Researcher: The target is a DUF982 domain-containing protein from Hyphomicrobiales: MNDRLWSEAVIIEAPGRQLRVESTRDAEICLRRYWPLKDGRALNLAREACQRALSGSASPDSARRAFVEAAREAEFEIRSWS

The starting antibody Fv, numbered sequentially along each chain, is: VH: QVQLQESGPGLVKPSETLSLTCTVSGGSISSSNYLWGWIRQPPGKGLEWIGSISHRGSTNYNPSLKSRVTISVDTSKNQFSLKMNSMTAADTAVYYCARQGVLQDISSGKFSPGEADYWGQGTLVTVSS VL: QSALTQPPSVSGAPGQRVAISCTGSSANIGGGVGVHWYQQLPRTAPKLLIYGNNKRPSGVPDRFSGSQSGTSASLVITGLQPEDEADYFCQSLDISTDAAVFGTGTKVTVL

Folding the sequences together gives this model.
Amino acid sequence: MNDRLWSEAVIIEAPGRQLRVESTRDAEICLRRYWPLKDGRALNLAREACQRALSGSASPDSARRAFVEAAREAEFEIRSWS
Amino acid sequence: QVQLQESGPGLVKPSETLSLTCTVSGGSISSSNYLWGWIRQPPGKGLEWIGSISHRGSTNYNPSLKSRVTISVDTSKNQFSLKMNSMTAADTAVYYCARQGVLQDISSGKFSPGEADYWGQGTLVTVSS
Amino acid sequence: QSALTQPPSVSGAPGQRVAISCTGSSANIGGGVGVHWYQQLPRTAPKLLIYGNNKRPSGVPDRFSGSQSGTSASLVITGLQPEDEADYFCQSLDISTDAAVFGTGTKVTVL
């Protein structure tokens, strides 16, 4: 299992609730346990990207990018920070 | 609109226990999307977060106050409460209740207080002998 | 325990721009948890002005804006008006203690 911290965390927001996601493992947990959608193209791609990154066959940053797109599909706001 | 109102005594003797209640109207404490917090402000000074509670009773406390503070929730009355032991003159302040957003850290599983979007009007508590 | 650092006061004439700094550490502002700002008019409860670094609640004019970089944040008021004379507080979260942390407060004076 190849789980490393992302270079930058992602905070995704719904009204009154924010989820701090720091790694591909965190993203996998969100997509499995806390996701408001049951299906979706970006959701499925993000689940696949997380599995590949955790197995070592893709980069953690590729999983992070896919997770952000899944969050947009689910209508989360994404916190902008530098 | 959600409204919060503090109630309780305005005068407390040194060494005694402060007890305040916040009544929430126009919304429900049973929501998992918010924390319910207590914040105080000594006269002419800044804001200090005391602690927060979830609808299920999970609490976070300011580490500097943790040994003297208990926050509780009664969802059937739509209220949450503050109890602070061993009051001193330094505890004289306006006490606010507030609704706060929730930050969930996925790796740790912790729920932490975010922005306070609704505040009570505040109640002055004076600690005097 | 440690508050976020703000200047004690800033001032400007009506119509001018003022900026309020809020300085923290990697354990709070630098952790990406978002910085919130409150306006407190005299003898009133604080009111949420900015949340999540740069977002305005409904009803807050767009002359108020916020930003965050590194371990610091900033609130900017453009087109300063007499009713903006108030105390302003920033807030972050200390991720090591899960404690909300307020700034020391800044009094804005309109000249």
């Amino acid at each position: 299992m190849n789980d490393r911290l992302w270079s930058e965390a992602v905070i995704i927001e719904a009204p009154g609730r924010q989820l701090r996601v720091e790694s591909t493992r965190d993203a996998e947990i969100c997509l499995r346990r806390y996701w408001p959608l049951k299906d979706g193209r970006a959701l499925n791609l993000a689940r696949e990207a997380c599995q590949r990154a955790l197995s070592g066959s893709a980069s953690p940053d590729s999983a992070r990018r896919a997770f952000v797109e899944a969050a947009r599909e689910a209508e989360f706001e994404i916190r902008s920070w530098s | 609109q959600v409204q919060l109102q503090e109630s309780g005594p305005g005068l407390v003797k040194p060494s005694e226990t402060l007890s305040l209640t916040c009544t929430v109207s126009g919304g429900s404490i049973s929501s998992s999307n918010y924390l319910w917090g207590w914040i105080r402000q000594p006269p002419g000074k800044g804001l200090e977060w005391i602690g927060s509670i979830s609808h299920r009773g999970s609490t976070n406390y300011n580490p500097s106050l943790k040994s003297r503070v208990t926050i509780s929730v009664d969802t059937s009355k739509n209220q949450f409460s503050l109890k602070m032991n061993s009051m001193t003159a330094a505890d004289t302040a306006v006490y606010y209740c507030a609704r706060q957003g929730v930050l969930q850290d996925i790796s740790s599983g912790k729920f932490s207080p975010g922005e306070a979007d609704y505040w009570g009007q505040g109640t002055l508590v004076t600690v005097s002998s | 325990q440690s508050a976020l650092t703000q200047p004690p006061s800033v001032s400007g004439a009506p119509g001018q721009r003022v900026a309020i700094s809020c300085t923290g550490s990697s354990a709070n502002i630098g952790g990406g948890v978002g910085v919130h700002w409150y306006q407190q008019l005299p003898r009133t409860a604080p009111k949420l002005l900015i949340y999540g670094n740069n977002k305005r609640p409904s009803g807050v004019p767009d002359r108020f804006s916020g930003s965050q970089s590194g371990t610091s944040a900033s609130l900017v008021i453009t087109g300063l008006q007499p009713e903006d004379e108030a105390d302003y507080f920033c807030q972050s979260l200390d991720i090591s203690t899960d404690a909300a942390v307020f700034g020391t407060g800044t009094k804005v004076t309109v000249l």

Modeller: All structures and outcomes here are computed, not measured.

Researcher: What does heavy Q104E/S107K with light V33S do? Gln104 hydrogen-bonds to target Arg17 and Tyr34, packs against Leu19 and pairs backbones with Gln18 and Arg20. Ser107 grazes target Glu22 and Asp26; Val33 grazes Ile11, Gln18, Arg20 and Arg79.

Modeller: This variant ranks far below the start. No reliable pose emerges, so the cause is unclear.

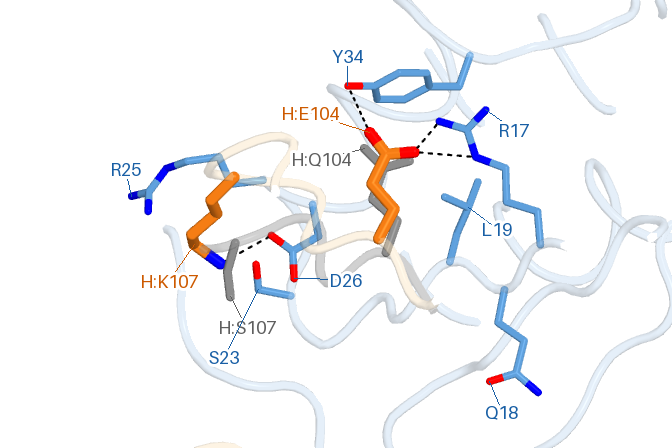
Heavy Q104E/S107K near target Arg17, Asp26 and Tyr34, with old side chains gray, new ones orange and target residues blue. Each close-up shows one of several predicted models, with close polar atoms joined by dashes; some don't hold up in repeat predictions, and the text doesn't count them.

Researcher: And heavy Y34F with light G31A? Heavy Tyr34 rests against target Gly16, and Gly31's backbone hydrogen-bonds to target Arg20.

Modeller: Predicted binding is reduced, and the pose is uncertain. The lost hydroxyl or glycine's lost flexibility could matter.

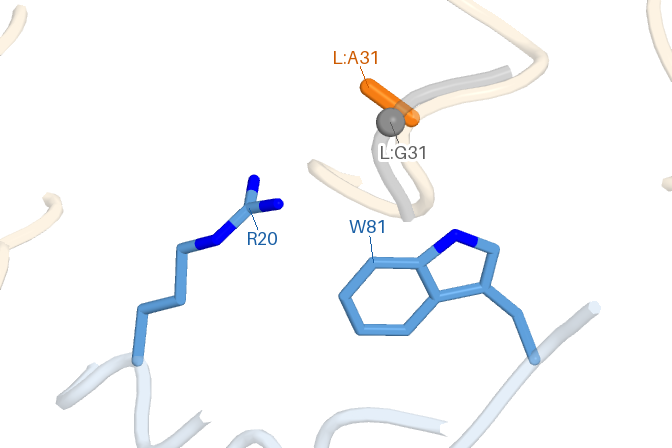
Light G31A beside target Arg20 and Trp81.

Researcher: What about heavy H55Y with light N53D? His55 has no lasting target contact; Asn53 hydrogen-bonds to target Ser80's backbone.

Modeller: The pair is predicted to stabilize the complex and becomes the running best. Asp53 forms a salt bridge with target Arg79, while the light Gly32 and Val33 backbones gain hydrogen bonds to target Arg79 and Gln18, respectively. Tyr55 makes no steady contact, so charge pairing is the likelier explanation, though it isn't isolated.

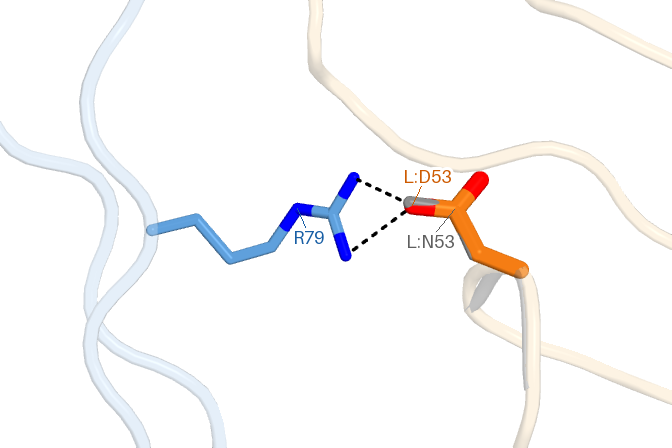
Light N53D beside target Arg79, with the binders superimposed.

Researcher: How does heavy I106K with light G30L fare? Ile106 packs against target Asp26, Ile29, Cys30 and Tyr34 and pairs backbones with Arg20. Gly30 has no consistent contact.

Modeller: It ranks far below the running best, without a credible pose. Lysine may bring an uncompensated charge into a largely nonpolar patch.

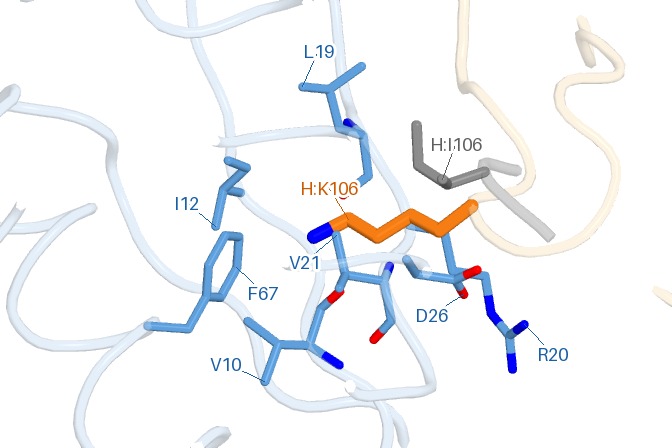
Heavy I106K, overlaid on the earlier pose, near target Leu19, Val21 and Asp26.

Researcher: Consider heavy S32A/V102H with light G34D. Ser32 brushes target Arg17, and Gly34 brushes Arg79. Val102 packs against target Arg17 and pairs backbones with Gly16 and Gln18.

Modeller: Predicted binding is sharply reduced, with no dependable pose. Histidine might disturb the backbone pairing, but the other mutations could also contribute.

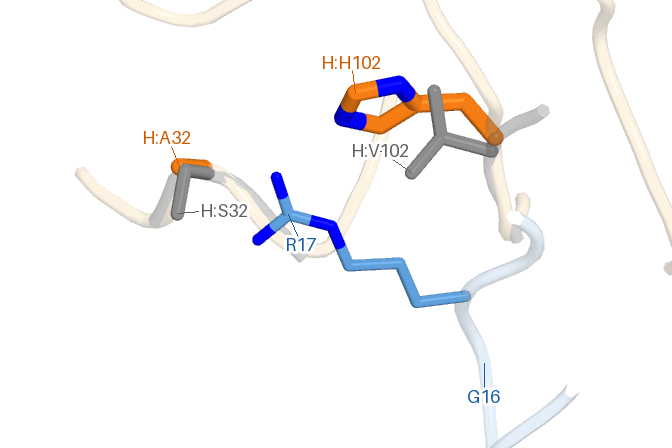
Heavy S32A/V102H, overlaid on the earlier pose, near target Gly16 and Arg17.

Researcher: What of heavy S107F with light G30H? Ser107 now hydrogen-bonds to target Glu22 and, through its backbone, Asp26. Gly30 still lacks a steady partner.

Modeller: These are predicted to impair binding severely, leaving the pose unresolved. Phenylalanine cannot replace serine's hydroxyl and probably suits these acidic neighbours poorly.

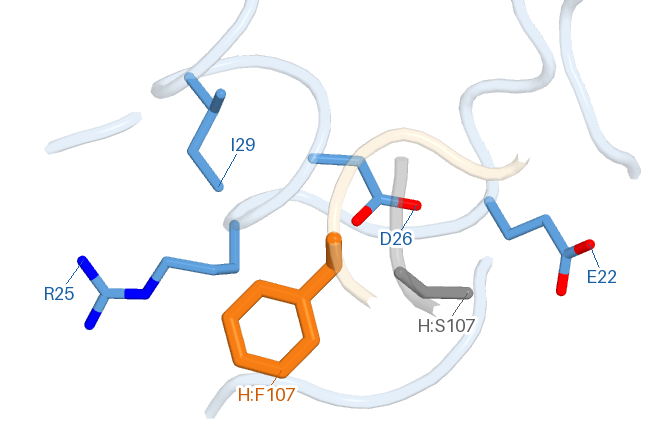
Heavy S107F near target Glu22, Asp26 and Ile29.

Researcher: And heavy V102I/D105T with light V33S? Val102 contacts target Gly16, Arg17 and Gln18. Asp105 forms a salt bridge with target Arg20 but sits near the like-charged Glu22. Val33's backbone hydrogen-bonds to target Gln18.

Modeller: Predicted binding is greatly improved, making this the running best. Ile102 and Ser33 keep the backbone bonds to Gln18, while Thr105 only skims Arg20 and Glu22. Heavy Ser32 gains a backbone bond to target Arg17, light Gly70 pairs backbones with target Ser82, and light Ile95 packs against Arg20. Relieving repulsion may outweigh the lost salt bridge, though no single mutation can take the credit.

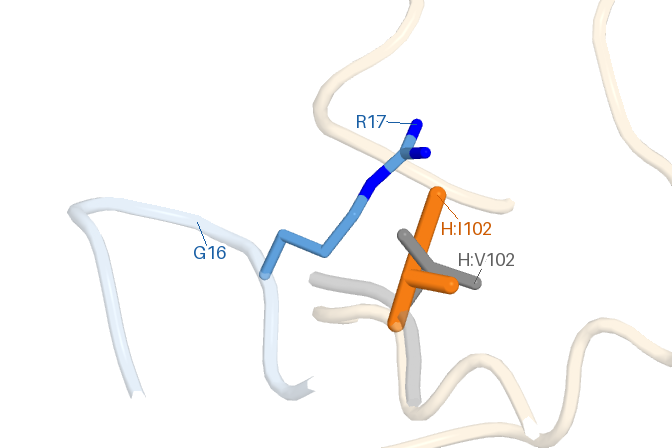
Heavy V102I beside target Gly16 and Arg17.

Researcher: What happens with heavy T105I/F111P and light G30L? Thr105 skims target Arg20 and Glu22, Phe111 brushes Arg17, and Gly30's backbone now hydrogen-bonds to target Trp81.

Modeller: The variant ranks much lower. Ile105 only grazes Arg20, Pro111 has no steady contact, and Leu30 loses the Trp81 bond. Heavy Ser32 and Gln104 lose their bonds to Arg17, and Gln104 also loses target Tyr34. Proline may reshape CDR-H3, spreading the disruption.

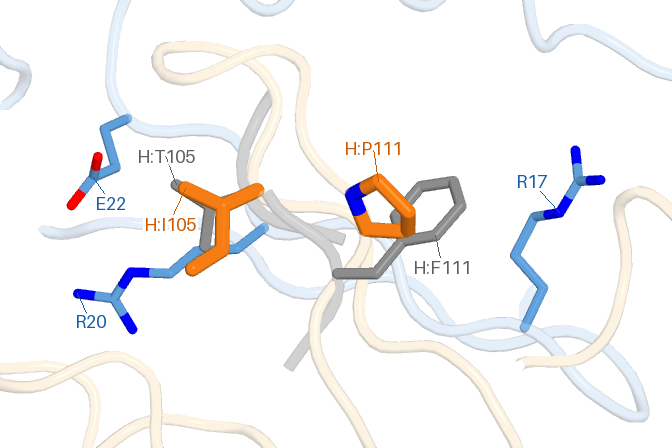
Heavy T105I/F111P near target Arg17, Arg20 and Glu22.

Researcher: How about heavy S107I with light D53Y/I95P? Ser107 bonds to target Glu22 and Asp26, Asp53 pairs with Arg79, and Ile95 leans on Arg20.

Modeller: They are predicted to destabilize the complex substantially, and no trustworthy pose remains. Losing a hydroxyl and a salt bridge together is a plausible cause.

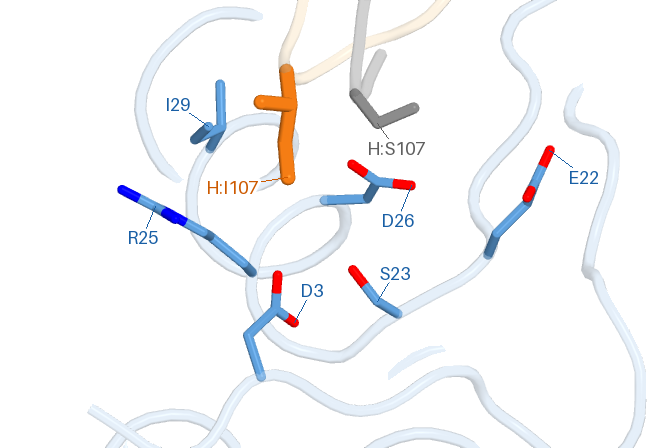
Heavy S107I near target Glu22, Ser23 and Asp26.

Researcher: Take heavy I102E with light G30P/S33G. The Ile102 and Ser33 backbones hydrogen-bond to target Gln18, and Gly30's to Trp81.

Modeller: Predicted binding falls steeply, and placement is uncertain. These backbone bonds need particular loop shapes, which proline's rigidity or glycine's flexibility could upset.

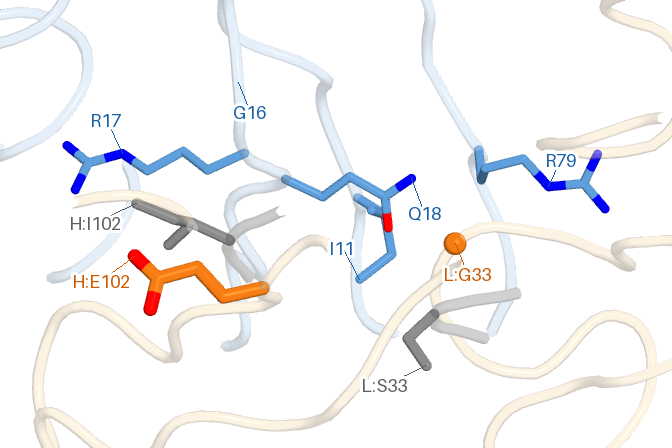
Heavy I102E and light S33G near target Arg17, Gln18 and Arg79.

Researcher: And heavy I106Q with light G34N? Ile106 nestles against target Leu19, Asp26, Ile29, Cys30 and Tyr34, pairing backbones with Arg20. Gly34 brushes target Arg79.

Modeller: This ranks far lower, with no convincing pose. Like lysine, glutamine is polar, suggesting that the patch prefers a hydrophobic residue, although both mutations came with light-chain changes.

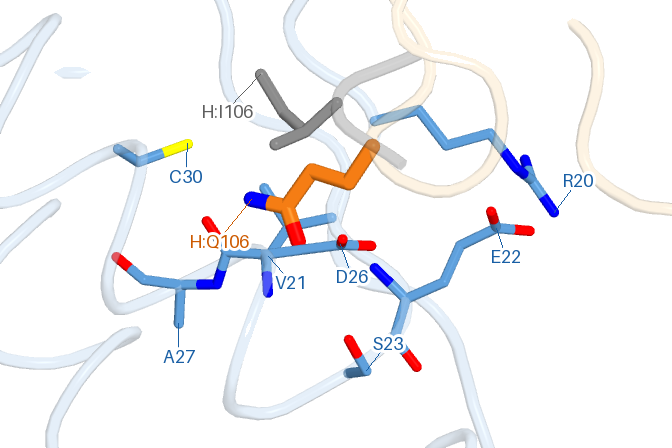
Heavy I106Q, overlaid on the earlier pose, near target Val21, Asp26 and Cys30.

Researcher: What does heavy I102V/S107E with light S33F do? Ile102 and Ser33 make backbone bonds to target Gln18; Ser107 bonds to Glu22 and Asp26.

Modeller: It is predicted to impair binding heavily, and the pose is unsettled. Valine was accommodated earlier, so likelier causes are glutamate facing target acids or phenylalanine crowding CDR-L1.

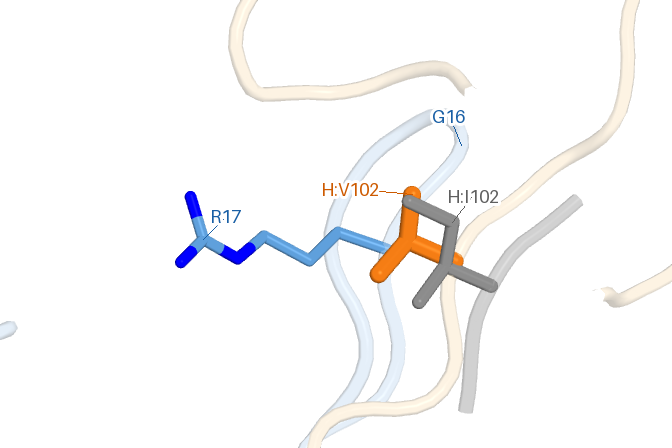
Heavy I102V beside target Gly16 and Arg17.

Researcher: What about light S33L/I95W? Ser33's backbone bonds to target Gln18, and Ile95 packs against Arg20.

Modeller: Predicted binding is much reduced. Leu33 loses its bond, and Trp95 finds no steady contact. Light Gly30, Gly31 and Gly70 lose backbone bonds to target Trp81, Arg20 and Ser82, respectively, and light Lys55 nears the like-charged target Arg79. The added bulk probably shifts the light chain.

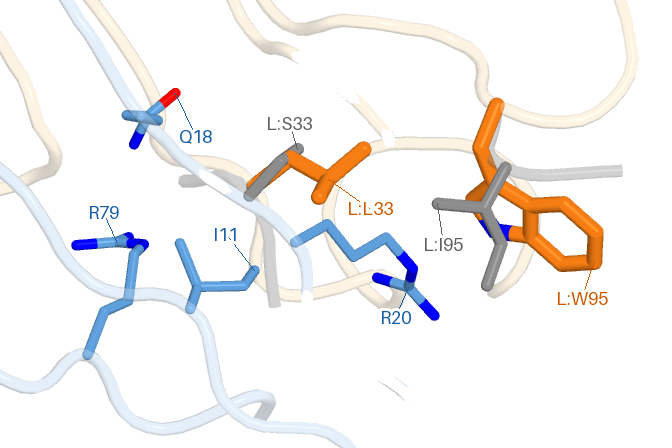
Light S33L/I95W near target Ile11, Gln18, Arg20 and Arg79.

Researcher: How does heavy S107F/F111I with light G34S compare? Ser107 bonds to target Glu22 and Asp26, while Phe111 and Gly34 lightly touch target Arg17 and Arg79, respectively.

Modeller: It ranks far lower and lacks a reliable pose. Phenylalanine again seems mismatched with the acids, though it never appears alone.

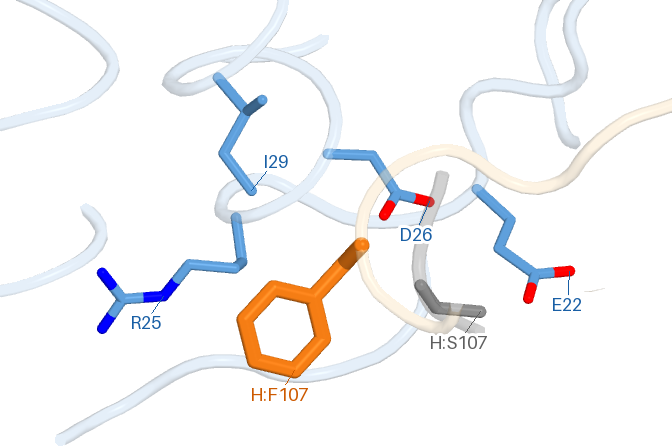
Heavy S107F beside target Glu22, Arg25 and Asp26.

Researcher: And heavy Q104E/S107K on the running best? Gln104 hydrogen-bonds to target Arg17 and Tyr34, packs against Leu19 and pairs backbones with Gln18 and Arg20. Ser107 bonds to target Glu22 and Asp26.

Modeller: Predicted binding is improved, and this becomes the running best. Glu104 keeps glutamine's partners, now forming a salt bridge with Arg17. Lys107 forms salt bridges with target Asp3 and Asp26 and hydrogen-bonds to Ser23. Heavy Asn33 and Phe111 pack against target Gly16 and Arg17, respectively, although light Lys55 loses its salt bridge to target Glu13.

Complementary charges probably explain the gain. Yet the first variant carried this pair and light Ser33 too, so the benefit apparently depends on the other mutations retained since.

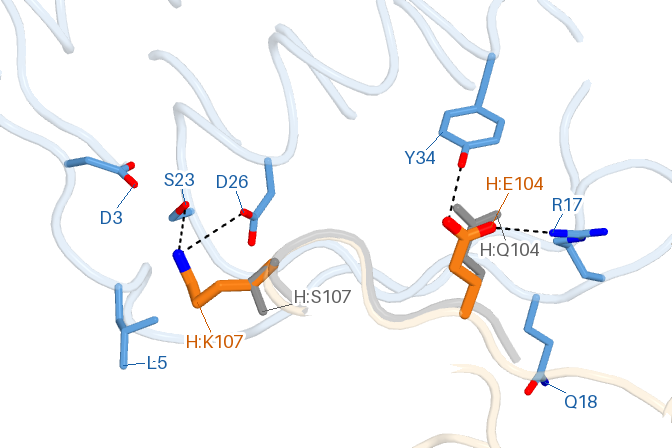
Heavy Q104E/S107K near target Asp3, Arg17, Ser23, Asp26 and Tyr34.

Researcher: What of heavy N33G with light G52P/I95Y? Asn33 rests on target Gly16, Gly52 grazes Arg79, and Ile95 packs against Arg20.

Modeller: These are predicted to destabilize the complex markedly, with no clear pose. Tyrosine may fit poorly, as tryptophan seemed to, or the glycine and proline may distort their loops.

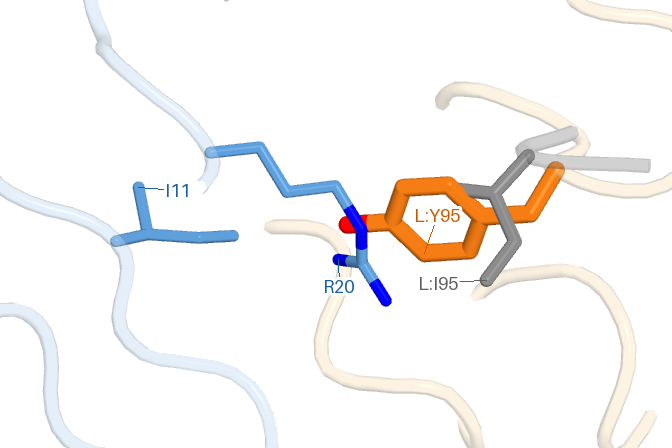
Light I95Y, overlaid on the earlier pose, near target Ile11 and Arg20.

Researcher: Which design is best overall?

Modeller: The one carrying heavy H55Y/V102I/Q104E/D105T/S107K and light V33S/N53D. It ranks far above the start, with a confidently predicted interface: VH: QVQLQESGPGLVKPSETLSLTCTVSGGSISSSNYLWGWIRQPPGKGLEWIGSISYRGSTNYNPSLKSRVTISVDTSKNQFSLKMNSMTAADTAVYYCARQGILETIKSGKFSPGEADYWGQGTLVTVSS VL: QSALTQPPSVSGAPGQRVAISCTGSSANIGGGSGVHWYQQLPRTAPKLLIYGDNKRPSGVPDRFSGSQSGTSASLVITGLQPEDEADYFCQSLDISTDAAVFGTGTKVTVL

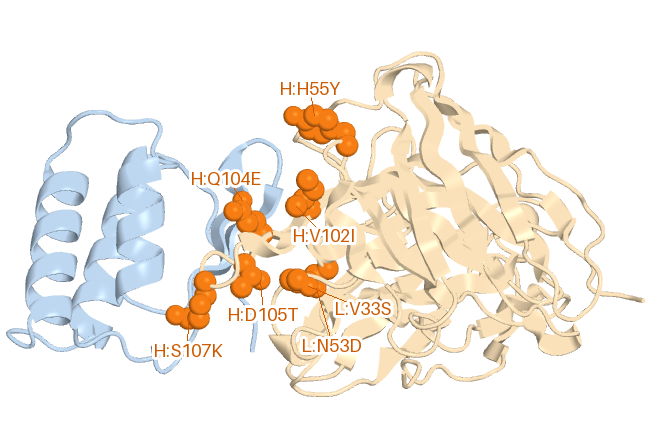
The whole final complex, target pale blue and binder pale orange, with side chains differing from the start as orange spheres.

Researcher: What does this target want from a binder?

Modeller: The predictions favor a CDR-H3 that pairs backbones with the target strand at Gln18 and Arg20, with heavy Ile102 against Arg17 and hydrophobic Ile106 against Leu19, Ile29, Cys30 and Tyr34. With neutral threonine at heavy 105, they favor matched charges: heavy Glu104 for target Arg17, heavy Lys107 for Asp3 and Asp26, and light Asp53 and Lys55 for Arg79 and Glu77. CDR-L1 does best with small residues, glycines and Ser33, offering backbone hydrogen bonds, while light Ile95 packs against target Arg20.

They disfavor polar residues at heavy 106, hydrophobic or acidic ones at heavy 107, aromatics at light 95, added bulk in CDR-L1 and new prolines in contacting loops. Since the mutations always came in groups, each preference remains an inference.